Biochemist: The target is an NAD dependent epimerase/dehydratase family protein from Pseudomonadaceae.

Target sequence: MRILLVGAGGFIGRHLHAALRAASHRVLASARRPDPAAPGDWCRLDLAELARDPQAFVWPEGVELVINAAGLLSTDGKQLHEVQHRGACALFELAAAHGARVLQISALGAEP

Starting antibody Fv: VH: EVQLVESGGGLVQPKGSLKLSCAASGFTLSSYWMNWVRQAPGKGLEWVARIRSKSSNYVTYYADSVKDRFTISRDDSQSMLYLQMNNLKTEDTAMYYCVRGHFRYWGQGTSVTVSS VL: DIQMTQSPASLSASVGETVTITCRASGNDSGSYAWFQQKQGKSPQLLVYNDAALADGVPSRFSGSGSGTQYSLKINSLQPEDFGSYYCQHLSASGNTFGGGTKLEIK

Predicted complex (target, then binder):
Amino acid sequence: MRILLVGAGGFIGRHLHAALRAASHRVLASARRPDPAAPGDWCRLDLAELARDPQAFVWPEGVELVINAAGLLSTDGKQLHEVQHRGACALFELAAAHGARVLQISALGAEP
Amino acid sequence: EVQLVESGGGLVQPKGSLKLSCAASGFTLSSYWMNWVRQAPGKGLEWVARIRSKSSNYVTYYADSVKDRFTISRDDSQSMLYLQMNNLKTEDTAMYYCVRGHFRYWGQGTSVTVSS
Amino acid sequence: DIQMTQSPASLSASVGETVTITCRASGNDSGSYAWFQQKQGKSPQLLVYNDAALADGVPSRFSGSGSGTQYSLKINSLQPEDFGSYYCQHLSASGNTFGGGTKLEIK
């Protein structure tokens, strides 16, 4: 399965990235600052930037599933809410426009 | 399969006009931004113009070097992209490429020579 | 407009070597960075987009990286098919700019 993993550089995201690759999925990992030494395929994606200008992000072809793991363990509660809401909405709209499903990761059960 | 085929290039004198066409197939043109990019002989790539998708109200953008002289347009019903070039200068001599959206798909180009 | 300063303008290397091509942006703006390969007489081909993502079919010996105003394309273990011209690009919603190009030649 072709998967876009948003927030793959964070604590939860790194574990998801490893598990998805171990299950033989084709994962494009994303982070605000991709680590060039990290294994796998990476791109830059910042949810705050996506909310401001969704068309500057080049949608990867063939993505079937988007998993959003961004900001799950941030200590900045107010900024986290703003990033999750605006960025996730932009991400959902892009995913819908390109025929991909979205899975939102949350510590306290996400609303669909 | 995505295909982009440019046409309408040729030899033209300075201050002349030329209209380039790009026939698009294998995708729904109205859903994509479209661009023109040019390359002078032996030189690098230069972005020329963009026209955004139907959902973005077809907003257009131009490089400073061609602003007010060139007009990008599209006919989504005929799957065509156009570049109207007016008041041509010798520095407009280049291969002109039709390019989809985020630059994944390029045509083969059409050659424009502006010479006395 | 963002200007892209690409270096070097030309580069000579042997098969099996690792090379790096760099671009500097004139400002730190919203947008994304890409890299293209162009063989003589052919249209450019996308290699890298969104700063680091490889386009489909591009070998893993290619990698893009960078942040802020500094961006690089690295080619590990050069193969004969890698010789040609390379261009960086900044893309935003309102426009884009290409670097001046790098001609990569076999030594």

Structural biologist: Every structure and outcome here is computed rather than measured.

Biochemist: The first trial is L:Asp56→Gln, numbering sequentially along each chain, with H: for heavy, L: for light and no prefix for the target. Is this variant expected to bind worse?

Structural biologist: Yes, far worse, with no reliable pose. In CDR-L2, L:Asp56 forms a salt bridge with target Arg26, though it also lies near the like-charged Glu61. Glutamine removes both effects, and the salt bridge seems to matter more.

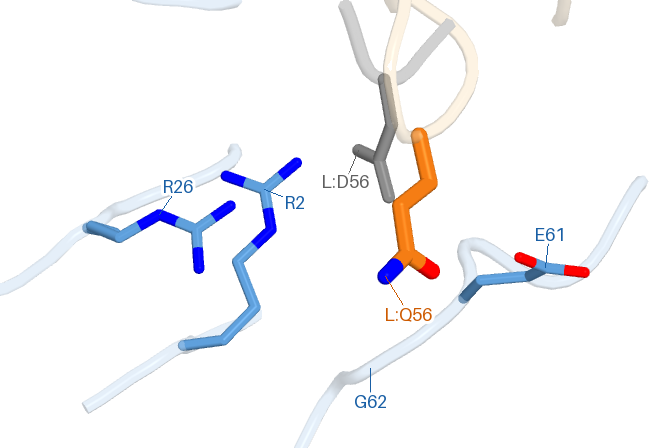
L:Asp56→Gln near target Arg2, Arg26 and Glu61, with the old side chain gray, the new one orange and target residues blue. The close-ups each come from a single predicted structure, whose polar contacts are dashed; the text follows the consensus of the predictions, so the two can differ.

Biochemist: Predict the consequence of L:Gly31→Arg together with L:Ala52→Pro.

Structural biologist: Probably much weaker engagement, and the model cannot place the antibody with confidence. The backbone of L:Gly31 in CDR-L1 hydrogen-bonds to Arg44, while L:Ala52 in CDR-L2 grazes Trp42 and Cys43. Arginine might repel Arg44, and proline might distort its loop, but either could be responsible.

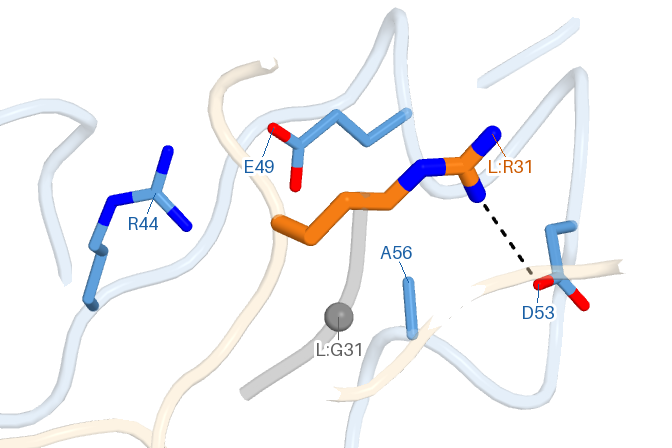
L:Gly31→Arg with target Arg44, Glu49, Asp53 and Ala56.

Biochemist: Is it true that L:Asp56→Ser would leave binding unaffected?

Structural biologist: No, predicted binding drops sharply, and the pose becomes uncertain. Serine is polar but cannot form the salt bridge to Arg26. With glutamine faring similarly, I infer that this position needs its negative charge.

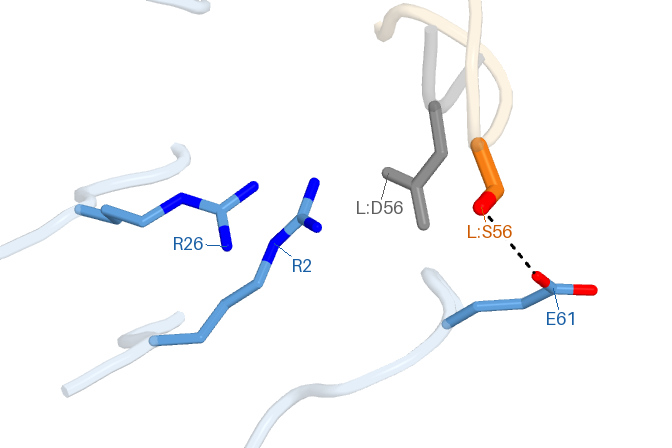
L:Asp56→Ser with target Arg2, Arg26 and Glu61.

Biochemist: What happens when the binder carries L:Tyr49→Glu?

Structural biologist: Modelled binding deteriorates greatly, leaving no dependable pose. L:Tyr49 is a framework residue whose ring rests on Val58 and Pro60 in a target loop. Glutamate offers a charge in place of that broad surface, probably a poor match for two nonpolar residues.

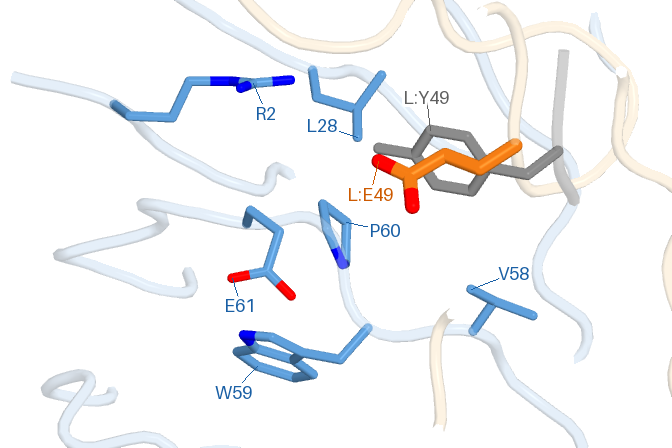
L:Tyr49→Glu with target Leu28, Val58, Pro60 and Glu61.

Biochemist: Gain, loss or no change from L:Ala52→Tyr with L:Ala93→Ser?

Structural biologist: A predicted gain, and both carry forward into the best design so far. Where L:Ala52 only brushes Trp42 and Cys43, tyrosine lies against Pro34, Cys43 and Arg44. In CDR-L3, L:Ala93 hardly reaches Asp53, whereas serine hydrogen-bonds to it through both backbone and side chain. The added packing and the added polar contacts could each help; this trial cannot divide the credit.

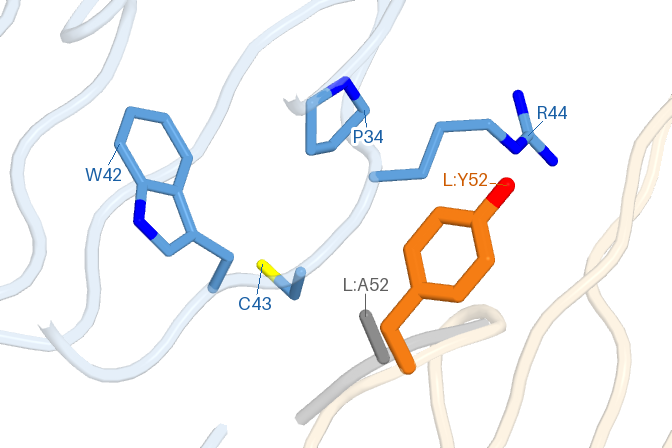
L:Ala52→Tyr with target Pro34, Trp42, Cys43 and Arg44.

Biochemist: Is H:Arg104→Tyr harmful or helpful?

Structural biologist: Very harmful in the prediction, which finds no convincing pose. H:Arg104 in CDR-H3 lies against Glu61. They form no salt bridge in the best design so far, but a positive charge probably suits that acidic neighbour better than a neutral ring does.

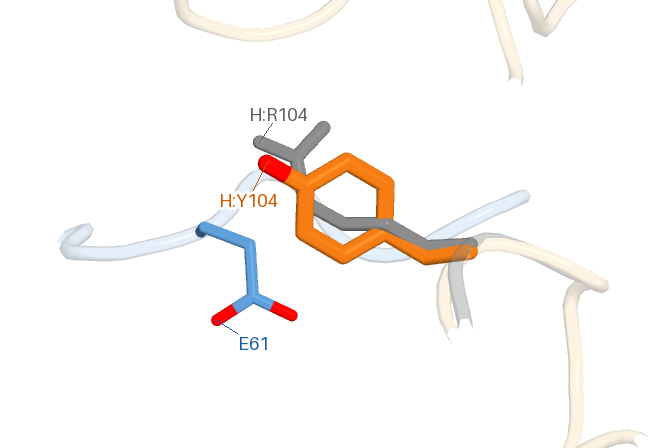
H:Arg104→Tyr near target Glu61, with the variant laid onto the earlier design's pose.

Biochemist: Is the L:Tyr49→Gly variant going to bind worse?

Structural biologist: Yes, far worse by prediction, and its placement is unreliable. Glycine leaves no side chain to cover Val58 and Pro60. It adds no charge, so losing the ring may be damaging enough by itself.

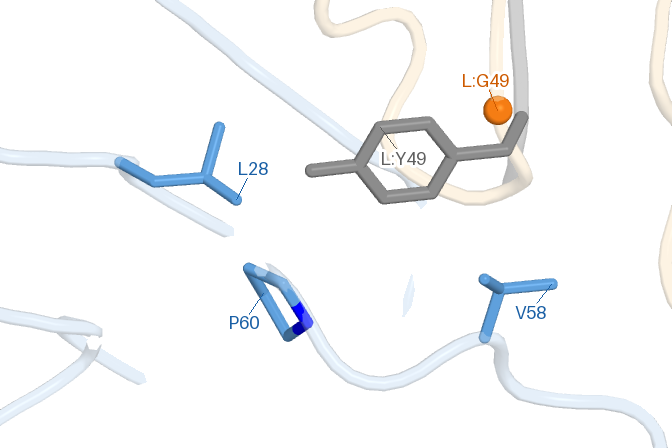
L:Tyr49→Gly near target Leu28, Val58 and Pro60, with the variant laid onto the earlier design's pose.

Biochemist: What do you predict for L:Tyr49→Ile?

Structural biologist: Probably much weaker engagement, again without a trustworthy pose. Isoleucine is hydrophobic, like Val58 and Pro60, but shorter than tyrosine and branched. The contact seems to depend on reach and shape as well.

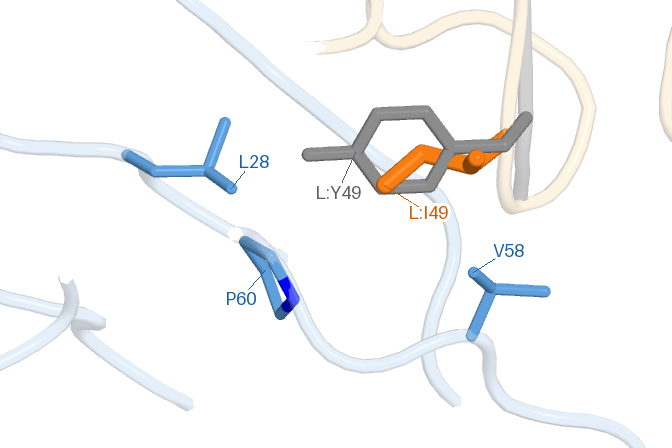
L:Tyr49→Ile with target Leu28, Val58 and Pro60.

Biochemist: Would L:Tyr52→Trp leave binding unaffected?

Structural biologist: No, computed binding falls steeply, and the model settles on no clear arrangement. L:Tyr52 fits against Pro34, Cys43 and Arg44. Tryptophan is also aromatic, but its larger double ring may not fit there. Without a pose, that remains a guess.

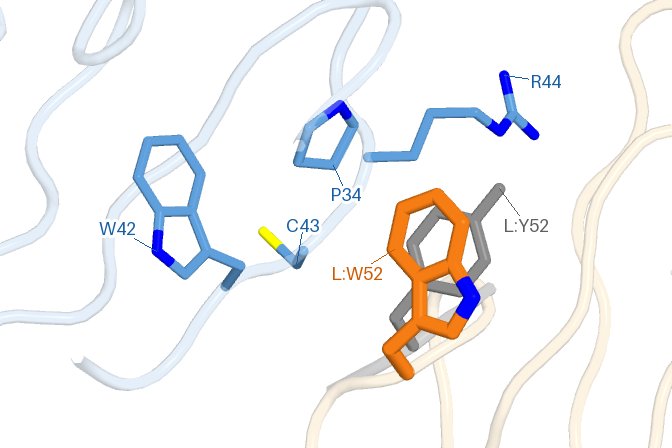
L:Tyr52→Trp with target Pro34, Trp42, Cys43 and Arg44.

Biochemist: What happens with H:Trp33→Phe and H:Arg104→Tyr together?

Structural biologist: Binding probably deteriorates severely, and the pose is undetermined. H:Trp33 in CDR-H1 leans on Gln55, and phenylalanine offers a smaller ring. But replacing H:Arg104 beside Glu61 is already very costly alone, so we cannot judge the phenylalanine.

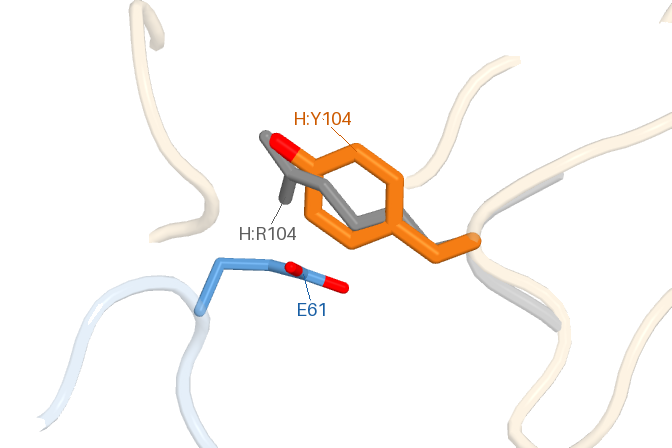
H:Arg104→Tyr near target Glu61, with the variant laid onto the earlier design's pose.

Biochemist: Gain, loss or no change from L:Tyr49→Val?

Structural biologist: A large predicted loss, with no credible pose. Valine has even less reach toward Val58 and Pro60 than isoleucine. Glutamate, glycine, isoleucine and valine all lack tyrosine's flat ring, which is plausibly what this patch needs, although a role for the hydroxyl is not excluded.

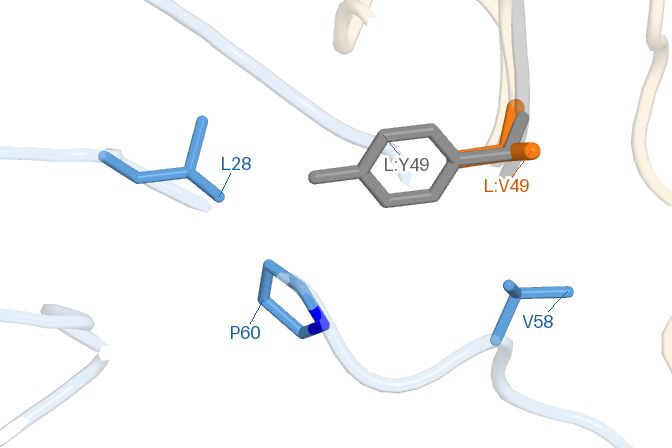
L:Tyr49→Val with target Leu28, Val58 and Pro60.

Biochemist: Is H:Tyr105→Trp harmful or helpful?

Structural biologist: Neither, apparently: predicted binding stays about level, so tyrosine is kept. In the best design so far, H:Tyr105 in CDR-H3 makes only marginal contact with Glu61. Tryptophan hydrogen-bonds to that residue, yet the extra bond brings no clear benefit. The position seems to accept either ring.

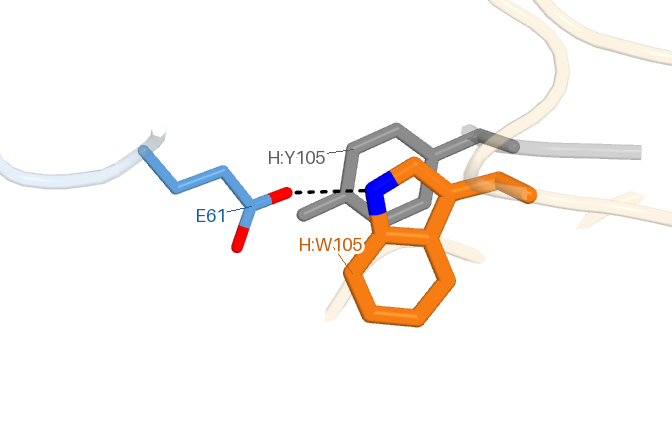
H:Tyr105→Trp with target Glu61.

Biochemist: Is the H:Ser56→Lys variant going to bind worse?

Structural biologist: No, it is predicted to bind better and becomes the best design so far. H:Ser56 in CDR-H2 has no steady target contact, and lysine just reaches the target's Arg52, Asp53 and Gln55. Elsewhere, H:Ser53 and H:Ser55 gain hydrogen bonds to Gln55, and H:His102 gains one to the Phe57 backbone, while L:Tyr52 loses its packing on Cys43. Lysine's own contacts explain little, so the benefit may come from a shift in how the loops sit.

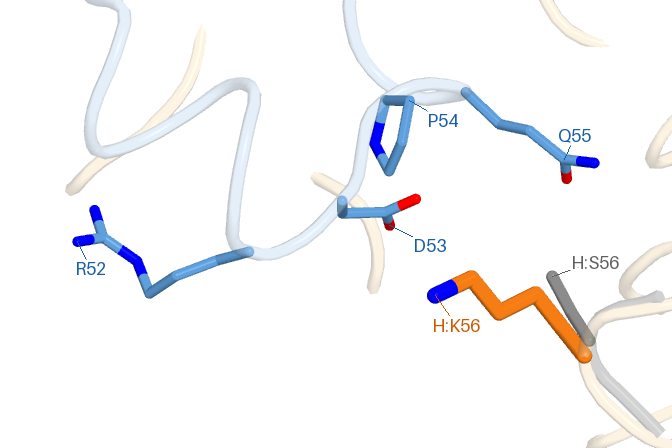
H:Ser56→Lys with target Arg52, Asp53, Pro54 and Gln55, the old binder laid onto the new pose.

Biochemist: Predict the consequence of H:Arg52→Gln.

Structural biologist: Probably stronger engagement, so this substitution also carries forward. H:Arg52 in CDR-H2 forms a salt bridge with Asp53 and a hydrogen bond with Gln55; glutamine keeps only the hydrogen bond. L:Ser32 now bonds to the Ala56 backbone, the L:Ser93 backbone bonds to Asp53, and L:Tyr52 regains Cys43. Meanwhile, H:Trp33 loses contact with Ala56, and H:Ser53 and H:Ser55 release Gln55. The smaller, neutral side chain may let the light chain settle better, though these exchanges give no clear explanation.

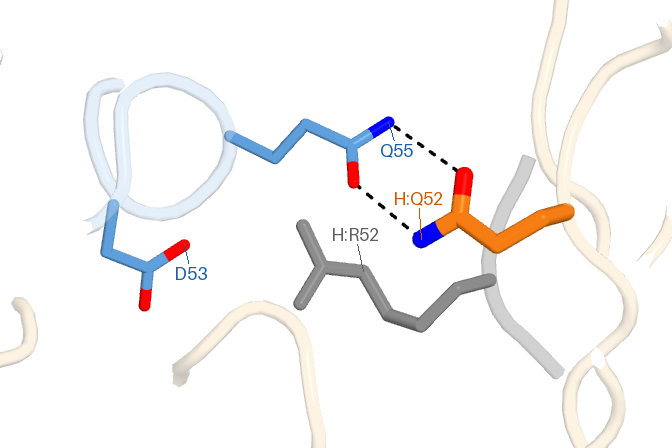
H:Arg52→Gln with target Asp53 and Gln55.

Biochemist: On this updated design, would H:Arg104→Tyr leave binding unaffected?

Structural biologist: No, predicted binding drops a long way. Here H:Arg104 both packs against Glu61 and forms a salt bridge with it. Tyrosine preserves only the packing, and H:Tyr105 loses the hydrogen bond it makes to Glu61 in this design. That supports the idea that Glu61 needs a charged partner.

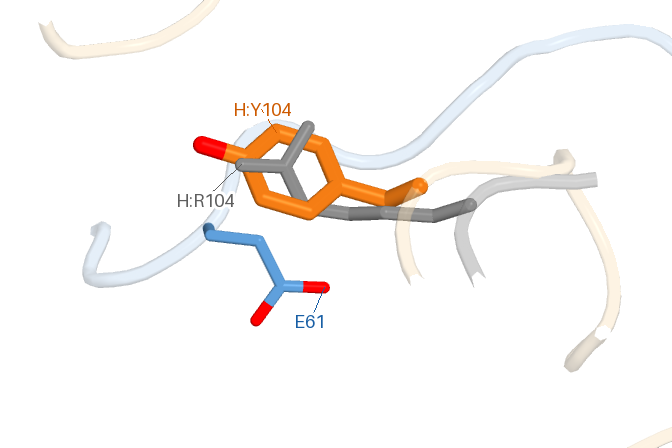
H:Arg104→Tyr with target Glu61.

Biochemist: And what happens when that same design carries both H:Trp33→Phe and H:Arg104→Tyr?

Structural biologist: Modelled binding deteriorates greatly. Phenylalanine still rests on Gln55, and tyrosine lies against Val58 and Glu61, but the salt bridge is gone. H:Gln52 loses its bond to Gln55, and L:Tyr52 slips off Cys43. New contacts, H:Tyr32 against His98 and a salt bridge from L:Asp56 to Arg2, do not compensate. Replacing H:Arg104 could account for the loss, so phenylalanine's own effect stays unknown.

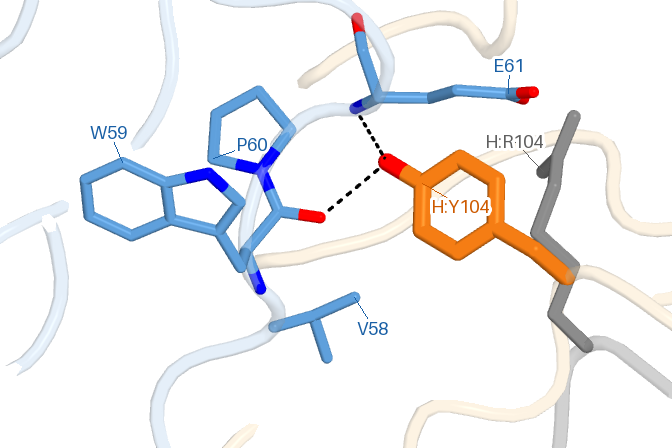
H:Arg104→Tyr with target Val58, Trp59, Pro60 and Glu61.

Biochemist: Which design comes out best overall?

Structural biologist: The one carrying L:Ala52→Tyr, L:Ala93→Ser, H:Ser56→Lys and H:Arg52→Gln. It is predicted to bind far better than the start, with a confidently modelled interface.

Final sequence: VH: EVQLVESGGGLVQPKGSLKLSCAASGFTLSSYWMNWVRQAPGKGLEWVARIQSKSKNYVTYYADSVKDRFTISRDDSQSMLYLQMNNLKTEDTAMYYCVRGHFRYWGQGTSVTVSS VL: DIQMTQSPASLSASVGETVTITCRASGNDSGSYAWFQQKQGKSPQLLVYNDYALADGVPSRFSGSGSGTQYSLKINSLQPEDFGSYYCQHLSSSGNTFGGGTKLEIK

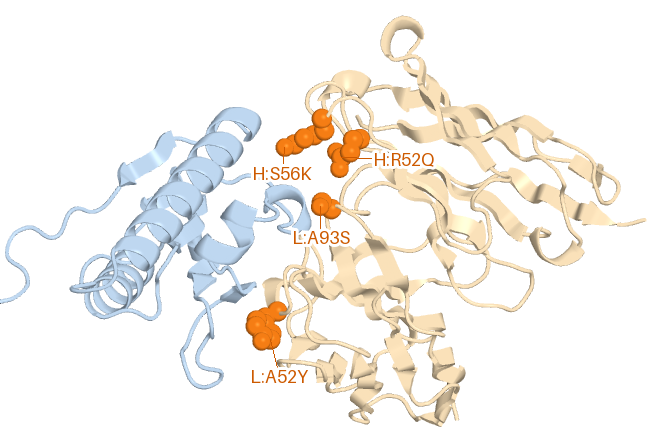
The whole final complex, with the target pale blue, the binder pale orange and side chains that differ from the start as orange spheres.

Biochemist: So what does this target want from a binder?

Structural biologist: The predictions favor opposite charges at two sites, L:Asp56 for Arg26 and H:Arg104 for Glu61, and tyrosine at two others, L:Tyr49 over Val58 and Pro60 and L:Tyr52 against Pro34, Cys43 and Arg44. L:Tyr52 enters together with L:Ser93, a small hydrogen-bonding partner for Asp53, so their benefit is only established as a pair. Near Gln55, the predictions prefer neutral H:Gln52 and long, basic H:Lys56, while H:105 takes tyrosine or tryptophan.

The modelled interface also includes contacts never tested alone: L:Gly31, L:Asn50 and L:Asp51 hold Arg44, L:Ala53 pairs with the Trp42 backbone, H:Trp33 rests on Gln55, and H:His102 bonds to the backbone of Gln55 and Phe57.

The predictions argue against neutralizing L:Asp56 or H:Arg104, swapping L:Tyr49 for small, branched or acidic residues, enlarging L:Tyr52 to tryptophan, and combining L:Arg31 with L:Pro52.